A phenylalanine one residue from the C terminus stands out in the site addressed here on the Replication protein A 14 kDa subunit A of Arabidopsis thaliana. With nearby leucines and other aromatic residues it forms a largely hydrophobic surface, edged by acidic side chains. The binder is a 116-residue nanobody (VHH).

Target sequence: MDTSSPSAFVNGALLRRFIGQKVRTVIQVTGSEIGSVVGKSTDDLQIVVRGSSPPSPLTTYLEVIGIAESDNAIRAETWTNFGNTFDTQNYNELCKLANGEFKHLFI

Starting nanobody: QLQLVESGGGLVQAGGSMRLSCAASGTIDLIYMGWHRQAPGKQRELVAKIILGYPFYDDSVKGRFTISRDNTKNTVYLQMNSLKVEDTAVYYCAAAPRSSPDTIYWGQGTQVTVSS

Backbone model:
Amino acid sequence: MDTSSPSAFVNGALLRRFIGQKVRTVIQVTGSEIGSVVGKSTDDLQIVVRGSSPPSPLTTYLEVIGIAESDNAIRAETWTNFGNTFDTQNYNELCKLANGEFKHLFI
Amino acid sequence: QLQLVESGGGLVQAGGSMRLSCAASGTIDLIYMGWHRQAPGKQRELVAKIILGYPFYDDSVKGRFTISRDNTKNTVYLQMNSLKVEDTAVYYCAAAPRSSPDTIYWGQGTQVTVSS
Repeated sequence: MDTSSPSAFVNGALLRRFIGQKVRTVIQVTGSEIGSVVGKSTDDLQIVVRGSSPPSPLTTYLEVIGIAESDNAIRAETWTNFGNTFDTQNYNELCKLANGEFKHLFI
Repeated sequence: QLQLVESGGGLVQAGGSMRLSCAASGTIDLIYMGWHRQAPGKQRELVAKIILGYPFYDDSVKGRFTISRDNTKNTVYLQMNSLKVEDTAVYYCAAAPRSSPDTIYWGQGTQVTVSS
């Protein structure tokens, strides 16, 4: 678990707001290539995660902490397998709370 | 009305462990449950919280304290290990309902005293 710097909780729609910043997100893995993992965000947008040494084997859901490079790409710093089930609807709600008028609950 | 009841506090020697519990009344869907503490002469400060299953910790307790939640009982727990005299405080349970996340409900508090 990465505890060094704060990271923003984002889903696919929020990623563009944090370009250049450290983000935390969960993706559903749809593909794996040398140097990258491709998946969809909890709100069903394609995300490419670049970086070395993702977990092997990957579980269906993967938490990624890294630097947002674009509205659909993250350079990974930390990878965490989250298993094969995940409540994506709750995660989207958490992202809204963390980045909206209720962000005080997260500080 | 949402009521929160803390239990598990008391006296413990430094280096020891203690587990706090907080039960929320009824079956209200709570988006937030957590623990704050207030030492004599200090302001109430966050210790740990859990929001939609995700735990958050103040830096002063990371690695020593663990928050967990039983959603079927609307109960939150705080496992406190490697306790220090500086952890001495009144520990307050806090919760917020999903329907009104701005409204923070507080328990009555439970005293934790860590002796050297």

All structures and effects are computed, and none is measured experimentally. Numbering is sequential along each chain and follows no antibody scheme.

At the start, CDR2 supplies most of the interface: I51, L52, Y54 and F56 cover the hydrophobic surface, while K49 hydrogen-bonds to the target's C-terminal backbone. I31 in CDR1 meets target L97, and CDR3 reaches target E93 and F102. Each candidate is built on and compared with the baseline, the best design so far.

## Candidate 1: L52S and R98T

L52S in CDR2 with R98T in CDR3 is predicted to bind more weakly. In the baseline, L52 rests against target N90, E93 and L94, and R98 forms a salt bridge with E93. Short polar side chains plausibly sacrifice both the packing and the charge pair, but the candidate cannot be placed reliably on the target, and the two effects cannot be separated.

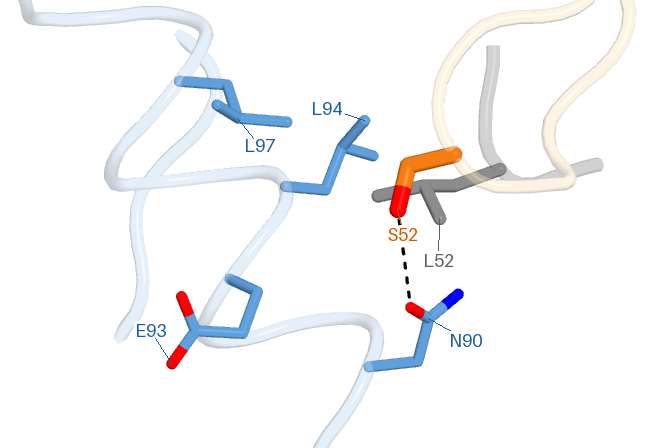
L52S beside target N90, E93, L94 and L97, with the old side chain gray, the new one orange and target residues blue. These views use one predicted model apiece and draw its polar contacts as dashes; the text counts only contacts that most of the models share.

## Candidate 2: F56V

F56V, in CDR2, is predicted to destabilize the complex. The original ring lies against target F9 and F106. The new binding geometry is uncertain, but valine probably lacks the reach and flat surface that suit those aromatic partners.

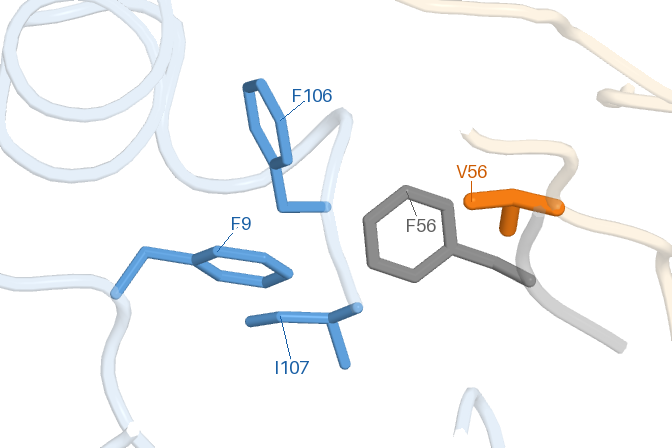
F56V with target F9, F106 and I107.

## Candidate 3: Y54I

The CDR2 substitution Y54I gives a poorer predicted binder. The tyrosine sits among target F9, Y91 and L94, and no dependable model shows where isoleucine goes. Since isoleucine is amply hydrophobic, the result suggests that size or ring shape also matters here.

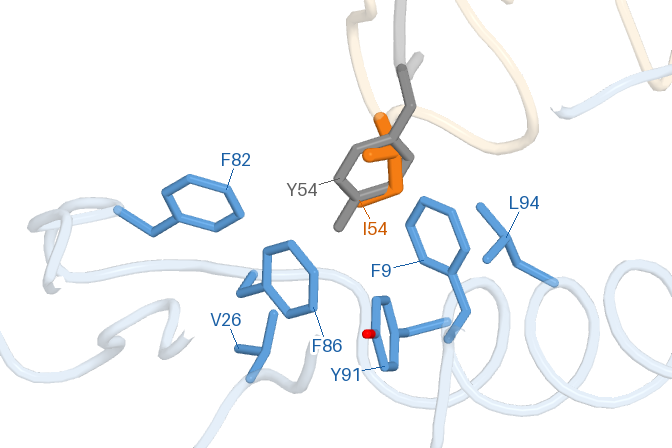
Y54I among target F9, F82, F86, Y91 and L94.

## Candidate 4: F56Y and R98K

Together, F56Y and R98K are predicted to diminish binding. One adds a hydroxyl to the ring facing target F9 and F106, and the other changes the cation offered to target E93. Both are conservative, and without a trustworthy pose it is unclear which is poorly tolerated.

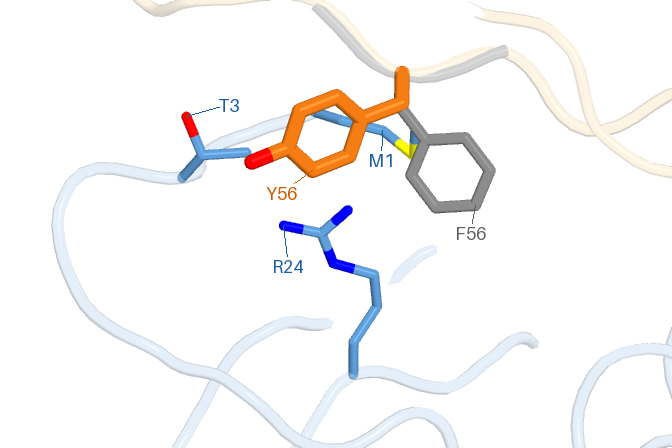
F56Y near target M1, T3 and R24, with the old binder laid onto the new pose.

## Candidate 5: I31V

I31V, in CDR1, leaves predicted binding about the same and is not kept. Isoleucine packs against target L97, whereas the shorter valine only grazes L97 and L105. Binder R98 loses its salt bridge and L52 its contact with target N90, while binder P101 and D102 engage target H104. These changes may offset each other.

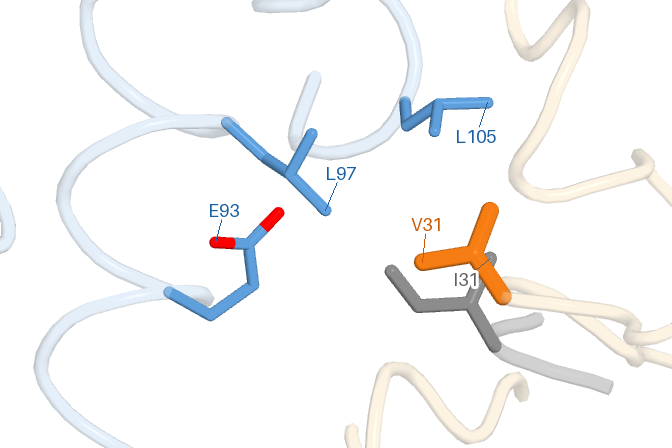
I31V with target E93, L97 and L105.

## Candidate 6: I51V and F56I

With I51V and F56I in CDR2, predicted binding is essentially unchanged, and the baseline stays. The substitutions trim side chains that touch target L105 and F106 (from I51) and F9 and F106 (from F56). The new pose is too uncertain to explain why this pair is tolerated when F56V is not.

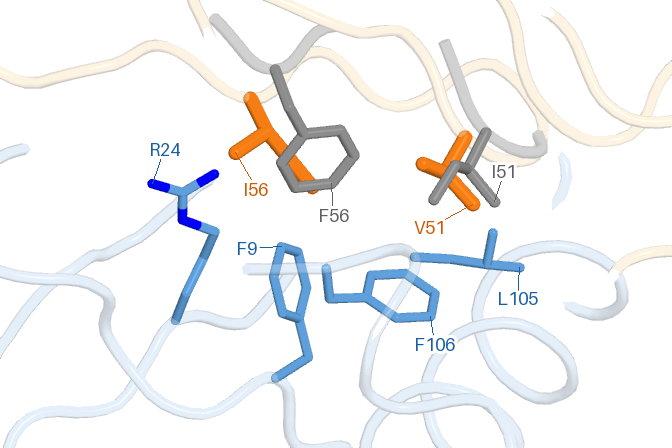
F56I and I51V with target F9, R24, L105 and F106.

## Candidate 7: G53S and Y54F

The neighbouring CDR2 substitutions G53S and Y54F are predicted to boost binding greatly, and this candidate becomes the baseline. Glycine has no steady contact, but S53 hydrogen-bonds to target D87. F54 keeps target Y91 and L94 and exchanges F9 for F86 and N90, while binder I51 gains target L94.

A reasonable reading is that the ring, freed of its hydroxyl, settles better among nonpolar neighbours while the serine secures the polar edge. Because the substitutions arrive together, neither can take the credit alone.

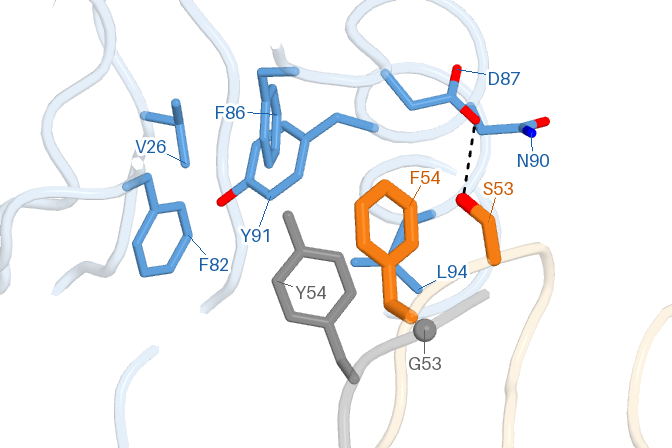
Y54F and G53S with target F86, D87, N90, Y91 and L94.

## Candidate 8: I28F

I28F, in CDR1, is predicted to stabilize the complex and is carried forward. Neither side chain makes steady contact with the target. Elsewhere, binder I31 gains target F102, binder P101 gains target E101, and binder I104 gains target L105. The effect therefore seems indirect, perhaps through the way CDR1 and CDR3 are positioned.

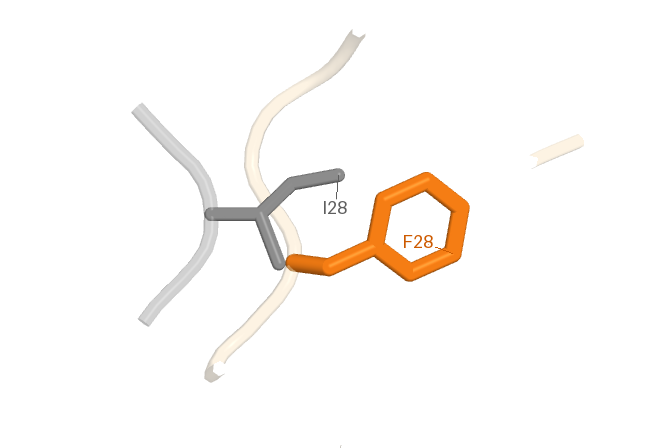
I28F, with no target residue close enough to be drawn.

## Candidate 9: P101S

P101S, in CDR3, makes little difference to predicted binding and is set aside. Like proline, serine lies against target E101 and F102 and keeps the backbone hydrogen bond to target H104, so these contacts apparently do not require the proline ring. New CDR2 contacts with target M1 bring no evident benefit.

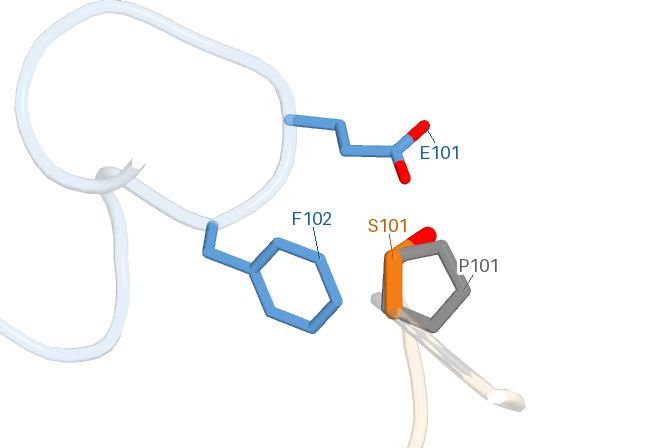
P101S with target E101 and F102.

## Candidate 10: K49A and P97I

Combining K49A in CDR2 with P97I in CDR3 yields a poorer predicted binder. Alanine cannot make the lysine's hydrogen bond to the backbone of target L105, and I97 loses the proline's light touch on target F102. The nanobody shifts, with I31 and I51 both leaving target L105. Loss of a polar anchor could explain this, as could an altered CDR3 shape.

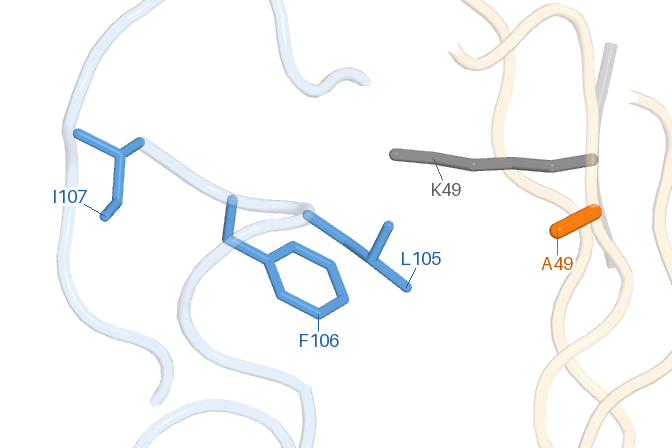
K49A with target L105, F106 and I107.

## Candidate 11: F54Y and P101R

The candidate carrying F54Y and P101R is predicted to bind more weakly. R101 gains a salt bridge with target E101. Y54 retains most of the ring's packing but loses target D87, and the hydrogen bond from binder S53 moves from target D87 to N90. The restored hydroxyl may disturb this corner by more than the new charge pair repays.

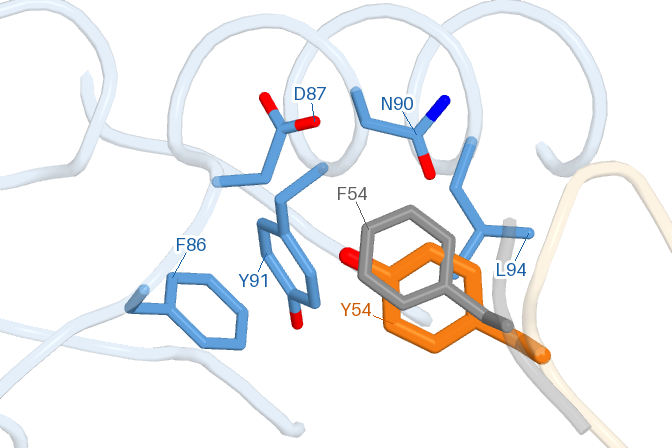
F54Y with target F86, D87, N90, Y91 and L94.

## Candidate 12: F54I and I104L

F54I, paired with I104L in CDR3, is predicted to destabilize the complex severely. Where F54 spans target F86, D87, N90, Y91 and L94, isoleucine reaches only Y91 and L94, and binder S53 again trades D87 for N90. Binder L104 merely brushes target L105, which isoleucine packs against. Thinner packing at both positions is a likely cause.

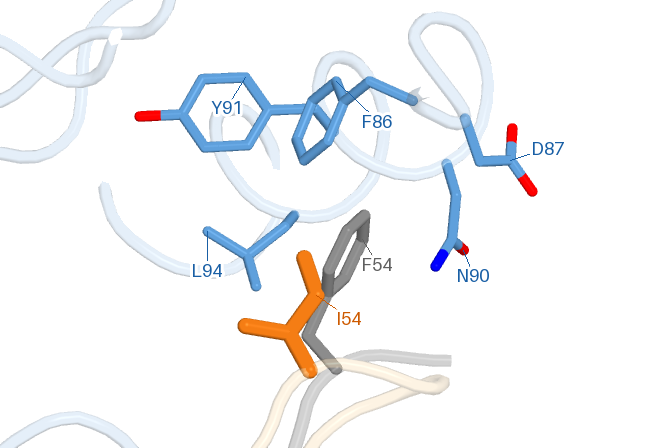
F54I with target F86, D87, N90, Y91 and L94.

## Candidate 13: F56L and P101W

F56L with P101W makes a far poorer predicted binder. Locally, little changes: L56 still meets target F9, and W101 keeps target F102 and the backbone bond to H104, though not E101. Farther off, binder S53 loses target D87, binder I31 loses target L97, and binder D58 approaches the like-charged target D2. The cost may lie in these scattered changes, which cannot be assigned to either substitution.

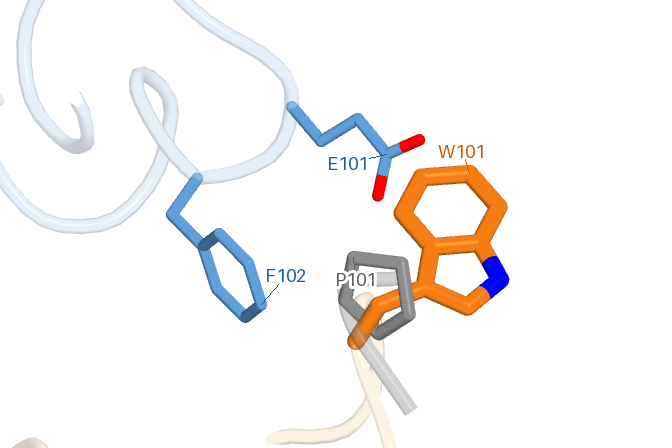
P101W with target E101 and F102.

## Candidate 14: I31V and I104F

With I31V and I104F, the nanobody is predicted to bind slightly more tightly, and both enter the baseline. V31 keeps target F102 but gives up L97 and L105, while F104 takes over the isoleucine's contact with target L105. I31V alone is neutral on the starting design, which hints that the broader ring at binder 104 helps, although the contacts show no clear gain.

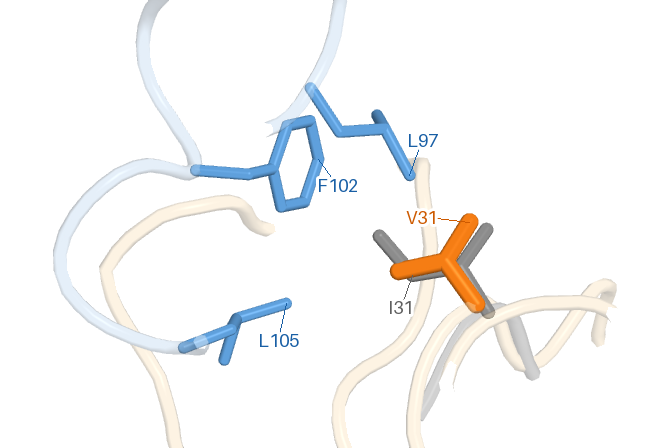
I31V with target L97, F102 and L105.

## Candidate 15: P101R

On its own, P101R is predicted to bind about as well as the baseline and is not adopted. Arginine forms a salt bridge with target E101 but loses the proline's packing and its backbone bond to target H104, apparently an even exchange. This points toward F54Y as the liability in candidate 11, although the baselines differ.

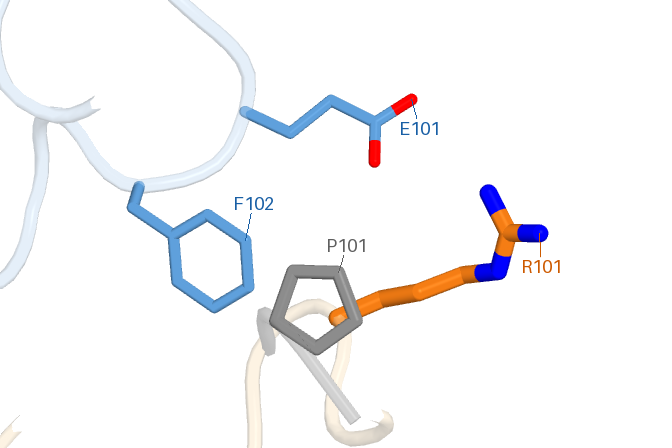
P101R with target E101 and F102.

## Candidate 16: F54H and F56I

F54H and F56I are predicted to diminish binding sharply. H54 keeps target Y91 and L94 and reaches F82, but leaves F86, D87 and N90, and binder S53 loses its bond to D87. I56 still contacts target F9 and adds F106. With F56I tolerated in candidate 6, the smaller, more polar histidine is the likelier culprit.

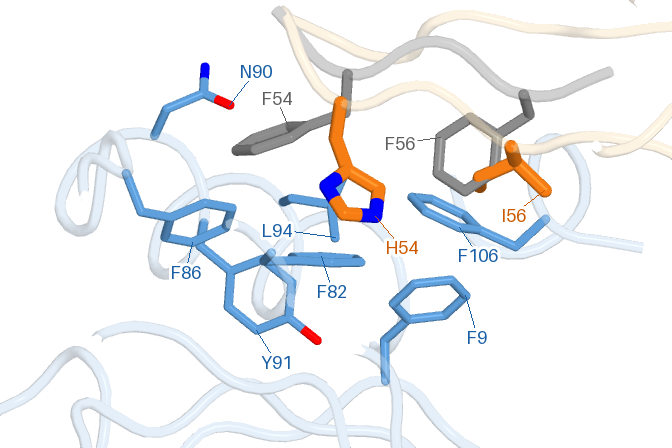
F54H and F56I with target F9, F82, F86, Y91, L94 and F106.

## Candidate 17: D102S

Predicted binding holds steady with D102S in CDR3, so the baseline stands. Aspartate and serine both just skim target H104, suggesting that this peripheral charge matters little. Added contacts from binder F56 to target M1 and from binder F104 to target H104 yield no net advantage.

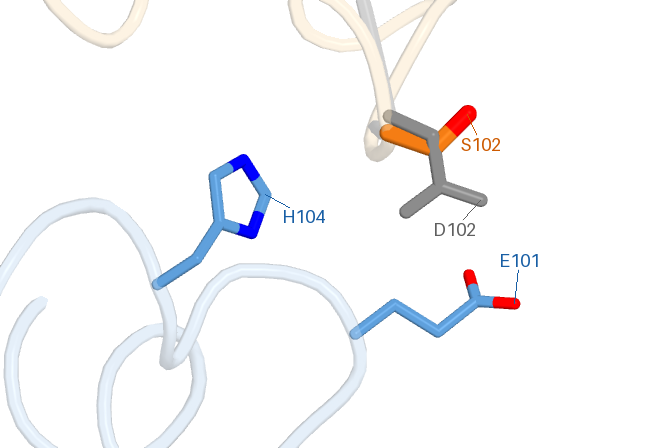
D102S with target E101 and H104.

## Candidate 18: V31M and F54Y

V31M together with F54Y is predicted to bind much more weakly. M31 contacts target L97 and L105 in place of F102. Y54 hydrogen-bonds to target E63 and meets F9 and F82, abandoning F86, D87 and N90. The whole nanobody shifts, separating its Y32, L52 and S53 from target L105, L97 and D87, respectively. Either substitution could drive the move, and the new hydrogen bond does not appear to compensate.

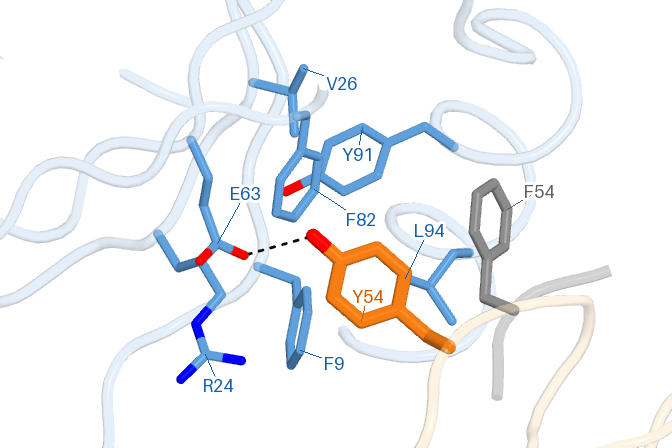
F54Y with target F9, E63, F82, Y91 and L94.

## Candidate 19: I51L and L52R

The CDR2 pair I51L and L52R is predicted to destabilize the complex greatly. In the baseline, I51 covers target L94, L105 and F106, and L52 lies along target N90, E93, L94 and L97. Arginine could in principle pair with E93, but no reliable pose emerges. A charge among the target's leucines, or altered branching at binder 51, may spoil the fit.

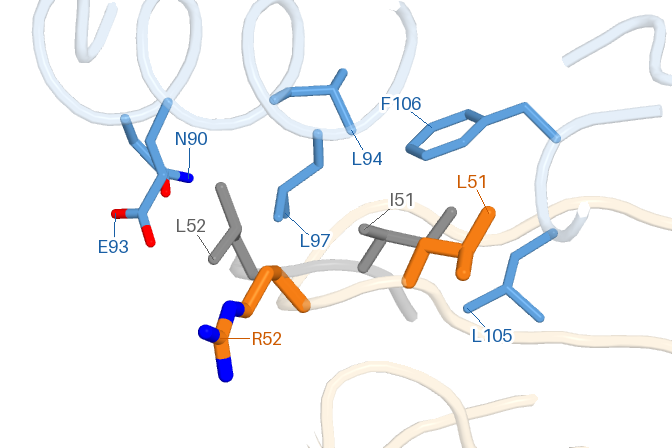
I51L and L52R with target N90, E93, L94, L97, L105 and F106.

## The final design

The best design is candidate 14, which carries I28F, I31V, G53S, Y54F and I104F. It is a far better predicted binder than the start, and its interface is modelled with confidence.

Final nanobody: QLQLVESGGGLVQAGGSMRLSCAASGTFDLVYMGWHRQAPGKQRELVAKIILSFPFYDDSVKGRFTISRDNTKNTVYLQMNSLKVEDTAVYYCAAAPRSSPDTFYWGQGTQVTVSS

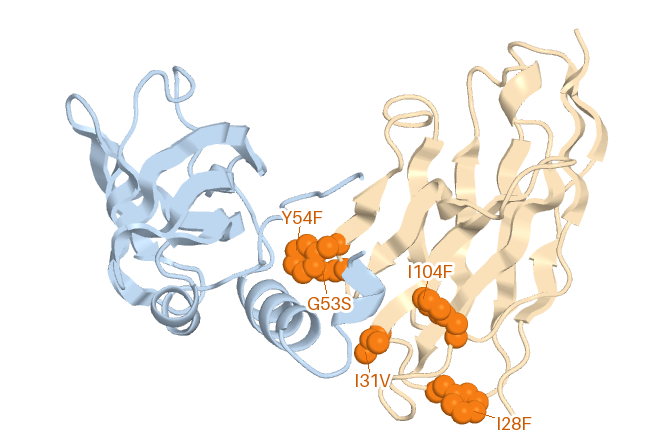
The final complex, with the target pale blue, the binder pale orange and side chains that differ from the start as orange spheres.

## What this target wants

The predictions favor a hydrophobic CDR2 with polar anchors at its edges. Phenylalanine at binder 54 fits against target F86, Y91 and L94, beside a serine at 53 that bonds to target D87. Every candidate seen to lose that bond is a poorer predicted binder, though its contribution is never isolated. Aliphatic I51 and L52 cover the target's leucines, F56 meets target F9, and K49 holds the backbone of target L105.

Around this core, the predictions favor phenylalanine at binder 28, apparently as indirect support, and more tentatively at 104, which joins binder Y32 against target L105. Valine suffices at binder 31. Binder 101 accepts serine or arginine and 102 accepts serine, without predicted gain.

The models argue against replacing F54 with tyrosine, histidine or isoleucine, and against shrinking F56 to valine. On the evidence of paired substitutions, they also disfavor polar or charged residues at binder 52 and removal of K49. An extra salt bridge or hydrogen bond brings no predicted benefit here when it comes at the expense of existing packing.